Biochemist: The target is a DUF1320 family protein from a Deltaproteobacteria bacterium. Its site is mostly helical, with some loop residues, and the binder is an 89-residue minibinder.

Target: MPQYATIDDLAQLGLKKLATAGITDLDLNAALVAASETADSYMRSQFRLPLVSWGADLRRHVAMLAAWDILGAQRGFNPDSPANDIWLQRYEQAMSWFKDVSRGLVSPNVVDSTPTKRDGAPRVSTSVKRGW

Starting binder: SSEEERNKERFMEVMASFFRFMQRKAGKYSPEIMRRLEELLRKYGDSSEDEMESAFREFVKKYNFSDEDIENMVKYMRFLYRRFLRKSQ

The two are predicted to dock like this:
């Protein structure tokens, strides 16, 4: 299970530690894993998974997805809090970014598992055109 | 309208993200449960907030979430319903 972002990435977004609100570090990591799985669902159309490495852009956008889920799970979630719209907007910005990645409109700073050298076996033709 | 259908999709996406996390938090992730959630939310996508809440509570009770988690999930669902599904008036 990949986890592209860390608890520190959440803290950099300004998400306070929520231990007293019923959220443990295990829960924070679970949200980051779930958000990373969402990221993979968009990235697999452009990249061979698993990723070998990834940069701050992927970490930040995964953390933005996770942060809203975490806030929704905290004990005493307040549906009237004015902060909700800010965090939901960040979530939607991250989703838009992942959709743009899936469409090839954004190139994230990642290295995928595409071999950099041939494995020693010849490859057959490079592609089969669709619809011909 | 086309905006209403886009807002239903946004609602569905955020709910799916949240419920996936809640299942992992409980140690019980299941793709089948995620599919059943999608079916429920589509079925009630034009329903009132109270009708969707009742259906959602009935759904999550099947999966052994704590009462505290159920109440948080319901509050979260109501926030999203009001944000995406309630008509602007």
């Amino acid at each position: 299970m990949p986890q592209y972002a860390t608890i520190d990435d959440l803290a950099q977004l300004g998400l306070k530690k929520l231990a007293t609100a019923g959220i443990t570090d295990l829960d924070l990591n679970a949200a980051l894993v779930a958000a990373s799985e969402t990221a993979d669902s968009y990235m697999r159309s452009q990249f061979r998974l698993p990723l070998v490495s990834w940069g701050a852009d992927l970490r930040r956008h995964v953390a933005m997805l996770a942060a809203w889920d975490i806030l929704g799970a905290q004990r005493g979630f307040n549906p009237d809090s004015p902060a909700n719209d800010i965090w939901l907007q960040r979530y939607e910005q991250a989703m838009s970014w992942f959709k743009d990645v899936s469409r090839g409109l954004v190139s994230p700073n990642v290295v995928d598992s595409t071999p950099t050298k041939r494995d020693g076996a010849p490859r057959v033709s490079t592609s089969v055109k669709r619809g011909w | 309208s086309s905006e209403e259908e886009r807002n239903k999709e946004r609602f569905m996406e955020v709910m799916a993200s949240f419920f996936r996390f809640m299942q992992r938090k409980a140690g019980k992730y299941s793709p089948e449960i995620m599919r059943r959630l999608e079916e429920l939310l589509r079925k009630y996508g034009d329903s009132s907030e109270d009708e969707m809440e009742s259906a959602f509570r009935e759904f999550v009770k099947k999966y052994n979430f704590s009462d505290e988690d159920i109440e948080n999930m319901v509050k979260y669902m109501r926030f999203l319903y009001r944000r995406f599904l309630r008509k602007s008036q």

Structural biologist: The binder meets that site with helices 1 and 4. All structures and outcomes here are computed, not measured. Each trial mutates the incumbent, the best design so far.

Biochemist: Might glutamine in place of the binder's Asn72 be expected to weaken binding?

Structural biologist: Yes, poorer binding is expected, so Asn72 stays. On helix 4, it only grazes the target from Gly72 to Phe77. Glutamine reaches further, hydrogen-bonding to the backbone of target Gly72 and Gln74, but binder Phe18 loses a backbone hydrogen bond and binder Glu68 leaves target Arg75. Accommodating the longer side chain may disturb its neighbours.

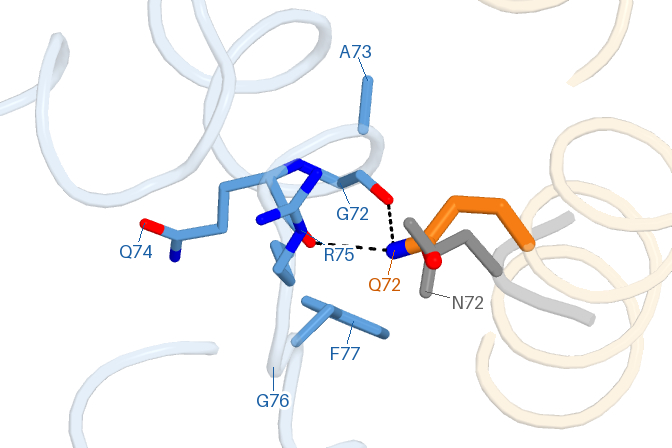
Glutamine in place of Asn72, with the old side chain gray, the new one orange and target Gly72 to Phe77 blue. In every panel, a dashed line is a polar contact in that particular model; the text counts only contacts that most of the models share.

Biochemist: Could leucine in place of Arg24, with tyrosine in place of Lys75, boost binding?

Structural biologist: No, predicted binding falls sharply. On helix 1, Leu24 trades a salt bridge with target Glu37 for nonpolar contact with target Met1 and Val33. On helix 4, Tyr75 rests against target Pro79, which lysine only brushes. Neither mutation can be blamed alone.

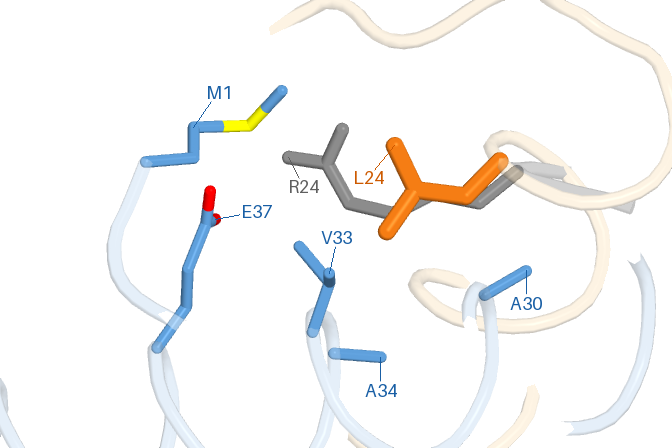
Leucine in place of Arg24, near target Met1, Val33, Ala34 and Glu37.

Biochemist: What verdict would you give glutamine in place of Arg20, with tyrosine in place of Lys75?

Structural biologist: Very unfavourable; modelled binding goes far down. Gln20, on helix 1, still touches target Ala34 but lacks arginine's hydrogen bond to target Thr38. Tyr75 again meets target Pro79. Its presence in both losing pairs makes it suspect, without proving it responsible.

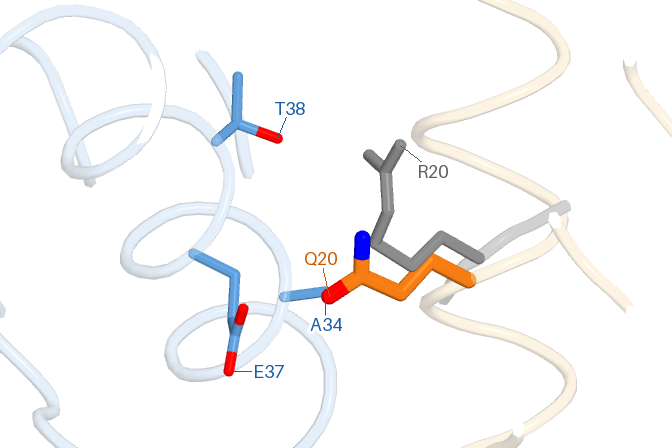
Glutamine in place of Arg20, near target Ala34, Glu37 and Thr38.

Biochemist: Rank asparagine in place of Val14 against the incumbent: which binds more strongly?

Structural biologist: The variant is predicted to be stronger and becomes the incumbent. Valine, on helix 1, lies against target Leu88 and Tyr91. Asparagine gives up Leu88, keeps Tyr91 and hydrogen-bonds to target Trp68. Pairing an amide with the indole NH plausibly outweighs the lost contacts.

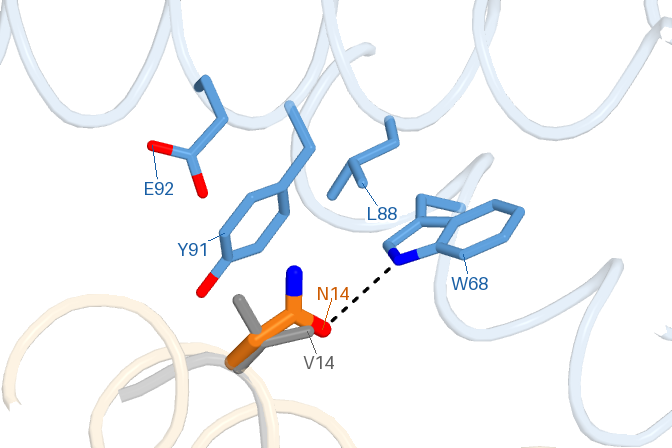
Asparagine in place of Val14, near target Trp68, Leu88 and Tyr91.

Biochemist: If we put leucine in place of Phe21 and methionine in place of Lys75, do we lose affinity?

Structural biologist: Yes, predicted affinity falls steeply. On helix 1, Leu21 keeps the ring's contacts with target Ala30, Ala31 and Asp69, but exchanges Ala73 for Ile70. Met75 settles against target Phe77 and Pro79. Leucine may cover the alanine-rich surface less well than a flat ring, though the mutations are not separated.

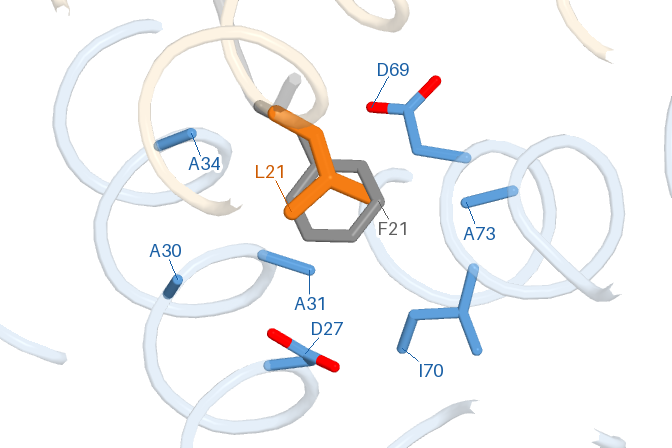
Leucine in place of Phe21, near target Ala30, Ala31, Asp69, Ile70 and Ala73.

Biochemist: Might the variant with valine in place of Arg24 bind more poorly?

Structural biologist: No; predicted binding is similar, and the incumbent stays. Valine loses the salt bridge to target Glu37, keeps target Val33 and Ala34, and adds Ala30. The binder's loop residue Tyr29 also reaches target Met1 and Glu37, so new packing may offset the lost charge pair.

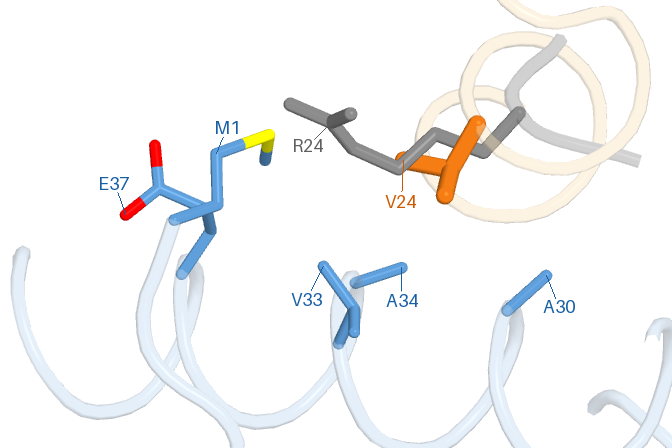
Valine in place of Arg24, near target Ala30, Val33, Ala34 and Glu37.

Biochemist: Could leucine in place of Phe21, with arginine in place of Phe79, strengthen binding?

Structural biologist: No, a large reduction is expected. Leu21 again misses target Ala73. On helix 4, Arg79 gains a salt bridge with target Asp85 and a hydrogen bond to the target's Pro79 backbone, but loses phenylalanine's contacts with Asn84 and Leu88. The polar gains apparently cannot make up for removing both rings.

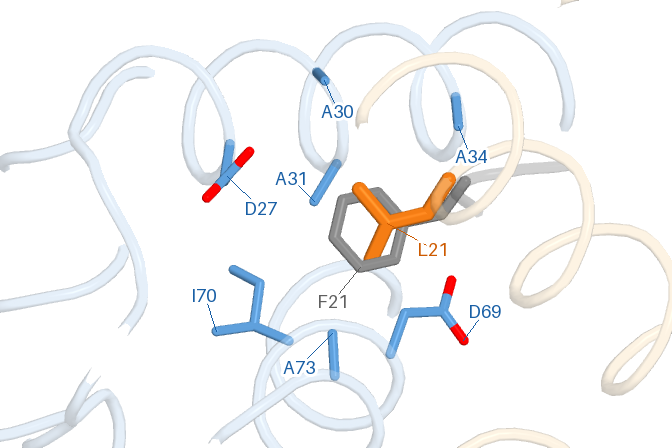
Leucine in place of Phe21, near target Ala30, Ala31, Asp69 and Ala73.

Biochemist: What is your verdict on histidine in place of Phe79?

Structural biologist: Unfavourable; computed binding goes down. Histidine keeps target Trp68 and Pro79 and hydrogen-bonds to the latter's backbone, yet it too lets go of target Asn84 and Leu88. This patch seems to prefer a larger, less polar ring.

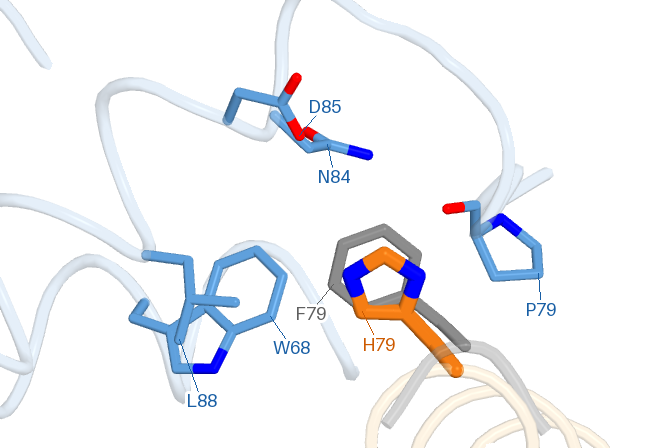
Histidine in place of Phe79, near target Trp68, Pro79, Asn84 and Leu88.

Biochemist: Which binds more strongly, the incumbent or the variant with arginine in place of the binder's Glu68?

Structural biologist: Neither; their predictions look equivalent, so Glu68 stays. Its salt bridge from helix 4 to target Arg75 gives way to two neighbouring positive charges. Binder Asn72 and Tyr76 gain contacts, which might compensate, or the bridge may simply contribute little.

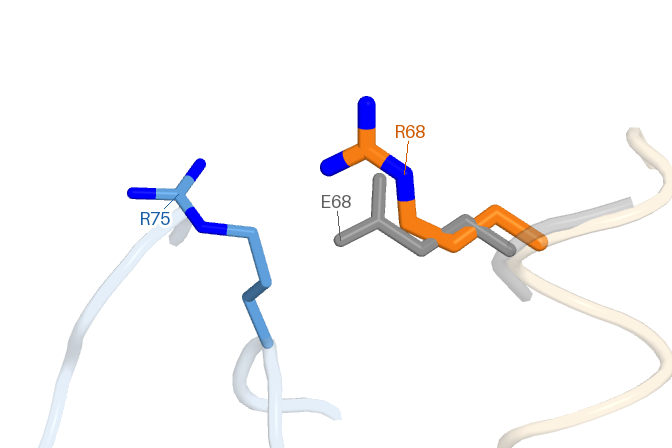
Arginine in place of Glu68, near target Arg75.

Biochemist: With tryptophan in place of Phe21 and phenylalanine in place of Leu80, do we lose affinity?

Structural biologist: Yes, predicted affinity drops greatly. In the incumbent, Phe21 fits against the target's alanines, while Leu80 on helix 4 skims target Trp68 and Leu88. The variant cannot be placed reliably, so contacts offer no explanation, and crowding by the larger rings is only a guess.

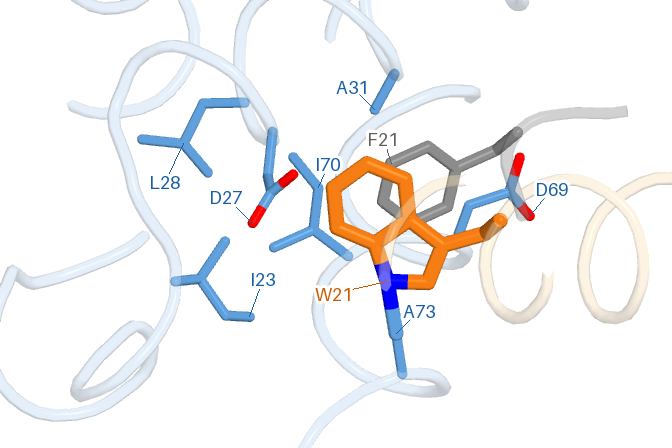
Tryptophan in place of Phe21, with target Asp27, Ala31, Asp69 and Ala73.

Biochemist: Might histidine in place of Arg83 weaken binding?

Structural biologist: No; similar binding is expected, and Arg83 stays. This helix 4 position loses its salt bridge with target Asp85 but still touches target Leu88, while binder Phe84 picks up target Glu92. The bridge looks dispensable.

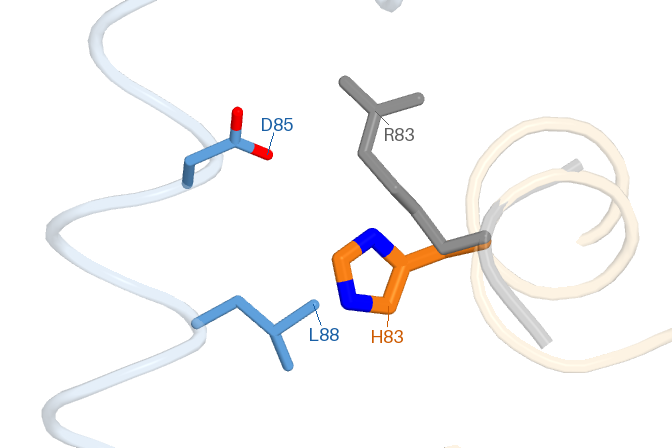
Histidine in place of Arg83, near target Asp85 and Leu88.

Biochemist: Could methionine in place of Phe18 boost binding?

Structural biologist: No, it greatly reduces predicted binding. Phenylalanine, on helix 1, lies across target Asp69, Gly72 and Ala73, whereas methionine scarcely reaches Asp69. Glycine and alanine leave the target's backbone accessible, and a broad, rigid ring probably covers it better than a flexible chain.

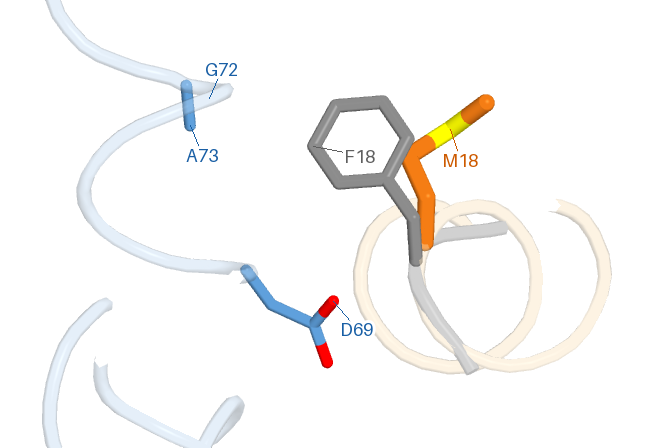
Methionine in place of Phe18, near target Asp69, Gly72 and Ala73.

Biochemist: How would you judge tyrosine in place of Phe79, with glutamine in place of Arg83?

Structural biologist: Neutral; modelled binding is flat, and neither is kept. Tyr79 preserves the ring's contacts with target Trp68, Pro79, Asn84 and Leu88. It also hydrogen-bonds to target Asp85, whose salt bridge disappears with Gln83. That fits a preference for a six-membered aromatic ring at binder position 79.

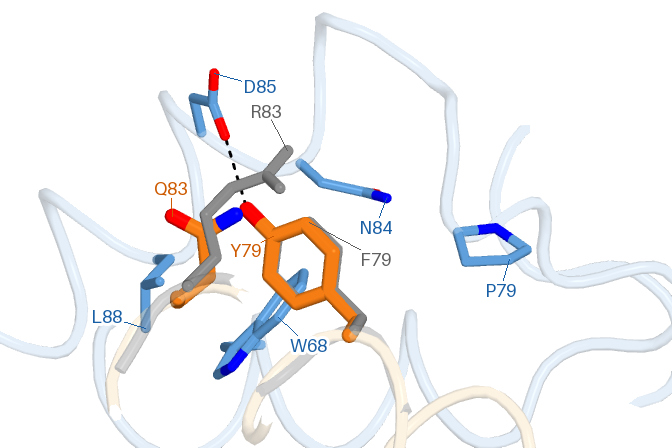
Tyrosine in place of Phe79 and glutamine in place of Arg83, near target Trp68, Asp85 and Leu88.

Biochemist: How does phenylalanine in place of Tyr76 rank against the incumbent?

Structural biologist: The variant appears stronger in the prediction, so Phe76 joins Asn14 in the incumbent. This helix 4 ring loses its hydrogen bond to target Trp68, still lies against target Trp68 and Gly72, and adds Phe77. With binder Asn14 already bonding to the tryptophan, the hydroxyl may be an unnecessary polar group to bury.

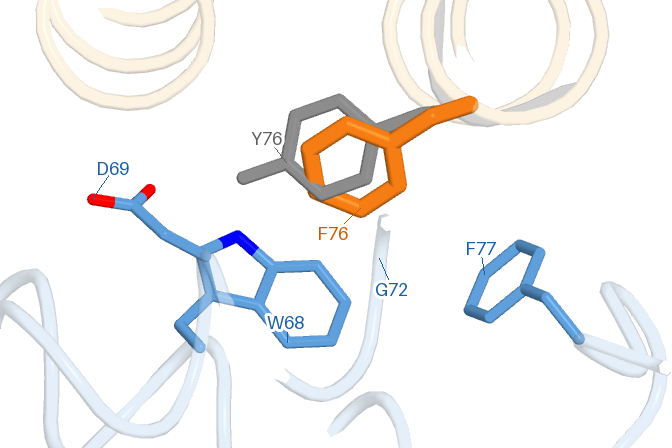
Phenylalanine in place of Tyr76, near target Trp68, Gly72 and Phe77.

Biochemist: If we now put valine in place of Asn14, do we lose affinity?

Structural biologist: Yes, computed affinity falls a long way, so Asn14 stays. Valine regains target Leu88 but cannot hydrogen-bond to target Trp68. Neither can the ring of binder Phe76, so the indole may be left without a polar partner.

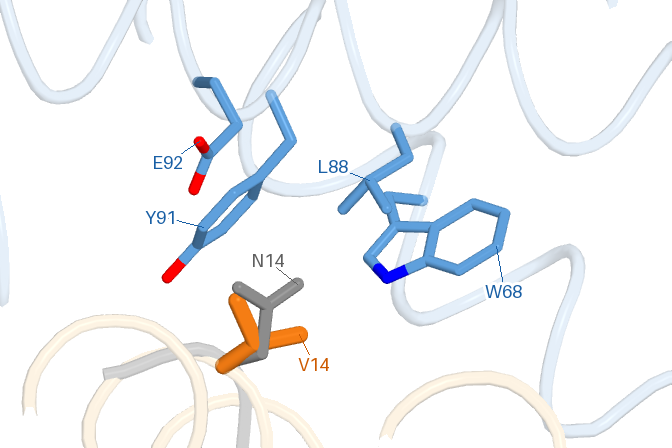
Valine in place of Asn14, near target Trp68, Leu88 and Tyr91.

Biochemist: Might valine in place of Arg24, with glycine in place of Asn72, give poorer binding?

Structural biologist: No; better binding is predicted, and both enter the incumbent. Val24 gives up the salt bridge to target Glu37 and covers target Ala30, Val33 and Ala34. The new glycine loses asparagine's hydrogen bond to the target's Ala73 backbone and makes little contact, while binder Lys75 gains a bond to the target's Phe77 backbone. Valine alone is neutral on an earlier incumbent, so glycine may help by making room, but no trial isolates it.

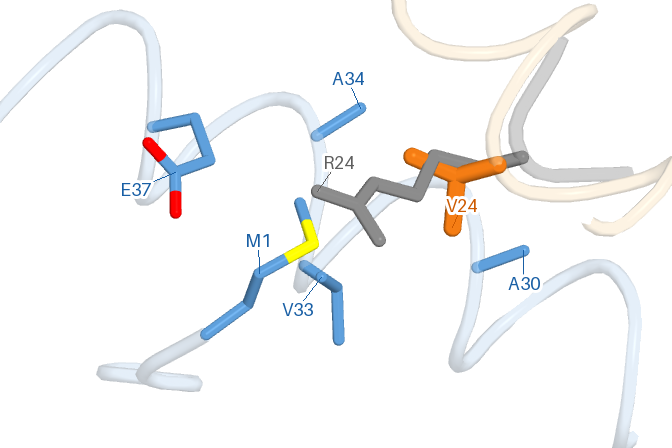
Valine in place of Arg24, near target Met1, Ala30, Val33 and Ala34.

Biochemist: Could phenylalanine in place of Lys75 boost binding?

Structural biologist: No, predicted binding stays level, and Lys75 remains. Both side chains lie against target Phe77 and Pro79, but the hydrogen bond to the Phe77 backbone goes. The ring's nonpolar surface may just repay that loss.

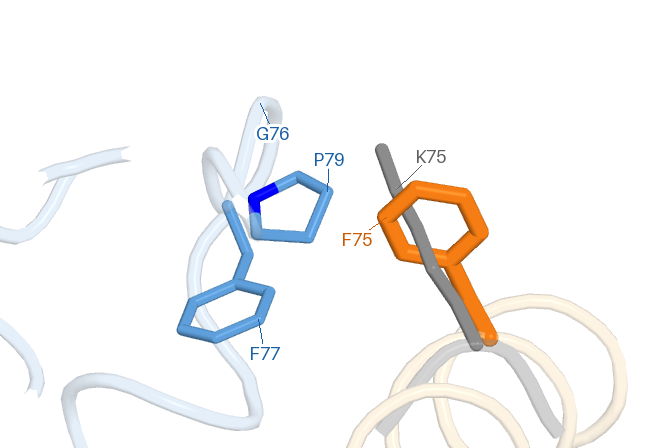
Phenylalanine in place of Lys75, near target Gly76, Phe77 and Pro79.

Biochemist: Which design is best overall?

Structural biologist: The one carrying Asn14, Val24, Gly72 and Phe76. It is predicted to bind far better than the start, with a confidently modelled interface.

Final binder: SSEEERNKERFMENMASFFRFMQVKAGKYSPEIMRRLEELLRKYGDSSEDEMESAFREFVKKYNFSDEDIEGMVKFMRFLYRRFLRKSQ

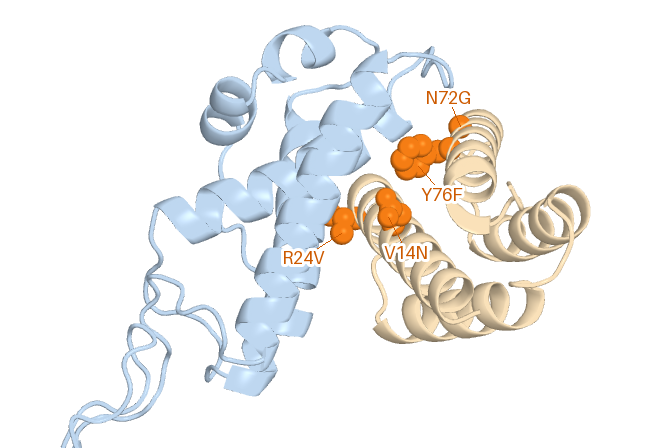
The final complex, with the target pale blue, the binder pale orange and side chains that differ from the start as orange spheres.

Biochemist: So what does this target want from a binder?

Structural biologist: The predictions favour aromatic packing around a well-placed polar group. On binder helix 1, that means Asn14 hydrogen-bonding to target Trp68, Phe18 covering target Gly72 and Ala73, and probably Phe21 against target Ala30 and Ala31, although Phe21 is only ever changed alongside another residue. On helix 4, they favour phenylalanine at 76 when Asn14 is present, and a phenylalanine-like ring at 79 reaching target Trp68, Pro79 and Asn84. Valine at binder position 24 and glycine at 72 are favoured together.

The salt bridges from binder positions 24, 68 and 83 each seem expendable, and extra hydrogen bonds do not reliably replace packing. The predictions argue against methionine at 18, histidine at 79, glutamine at 72 and, less certainly, tyrosine at 75, and against leaving the target's Trp68 without a hydrogen-bond partner.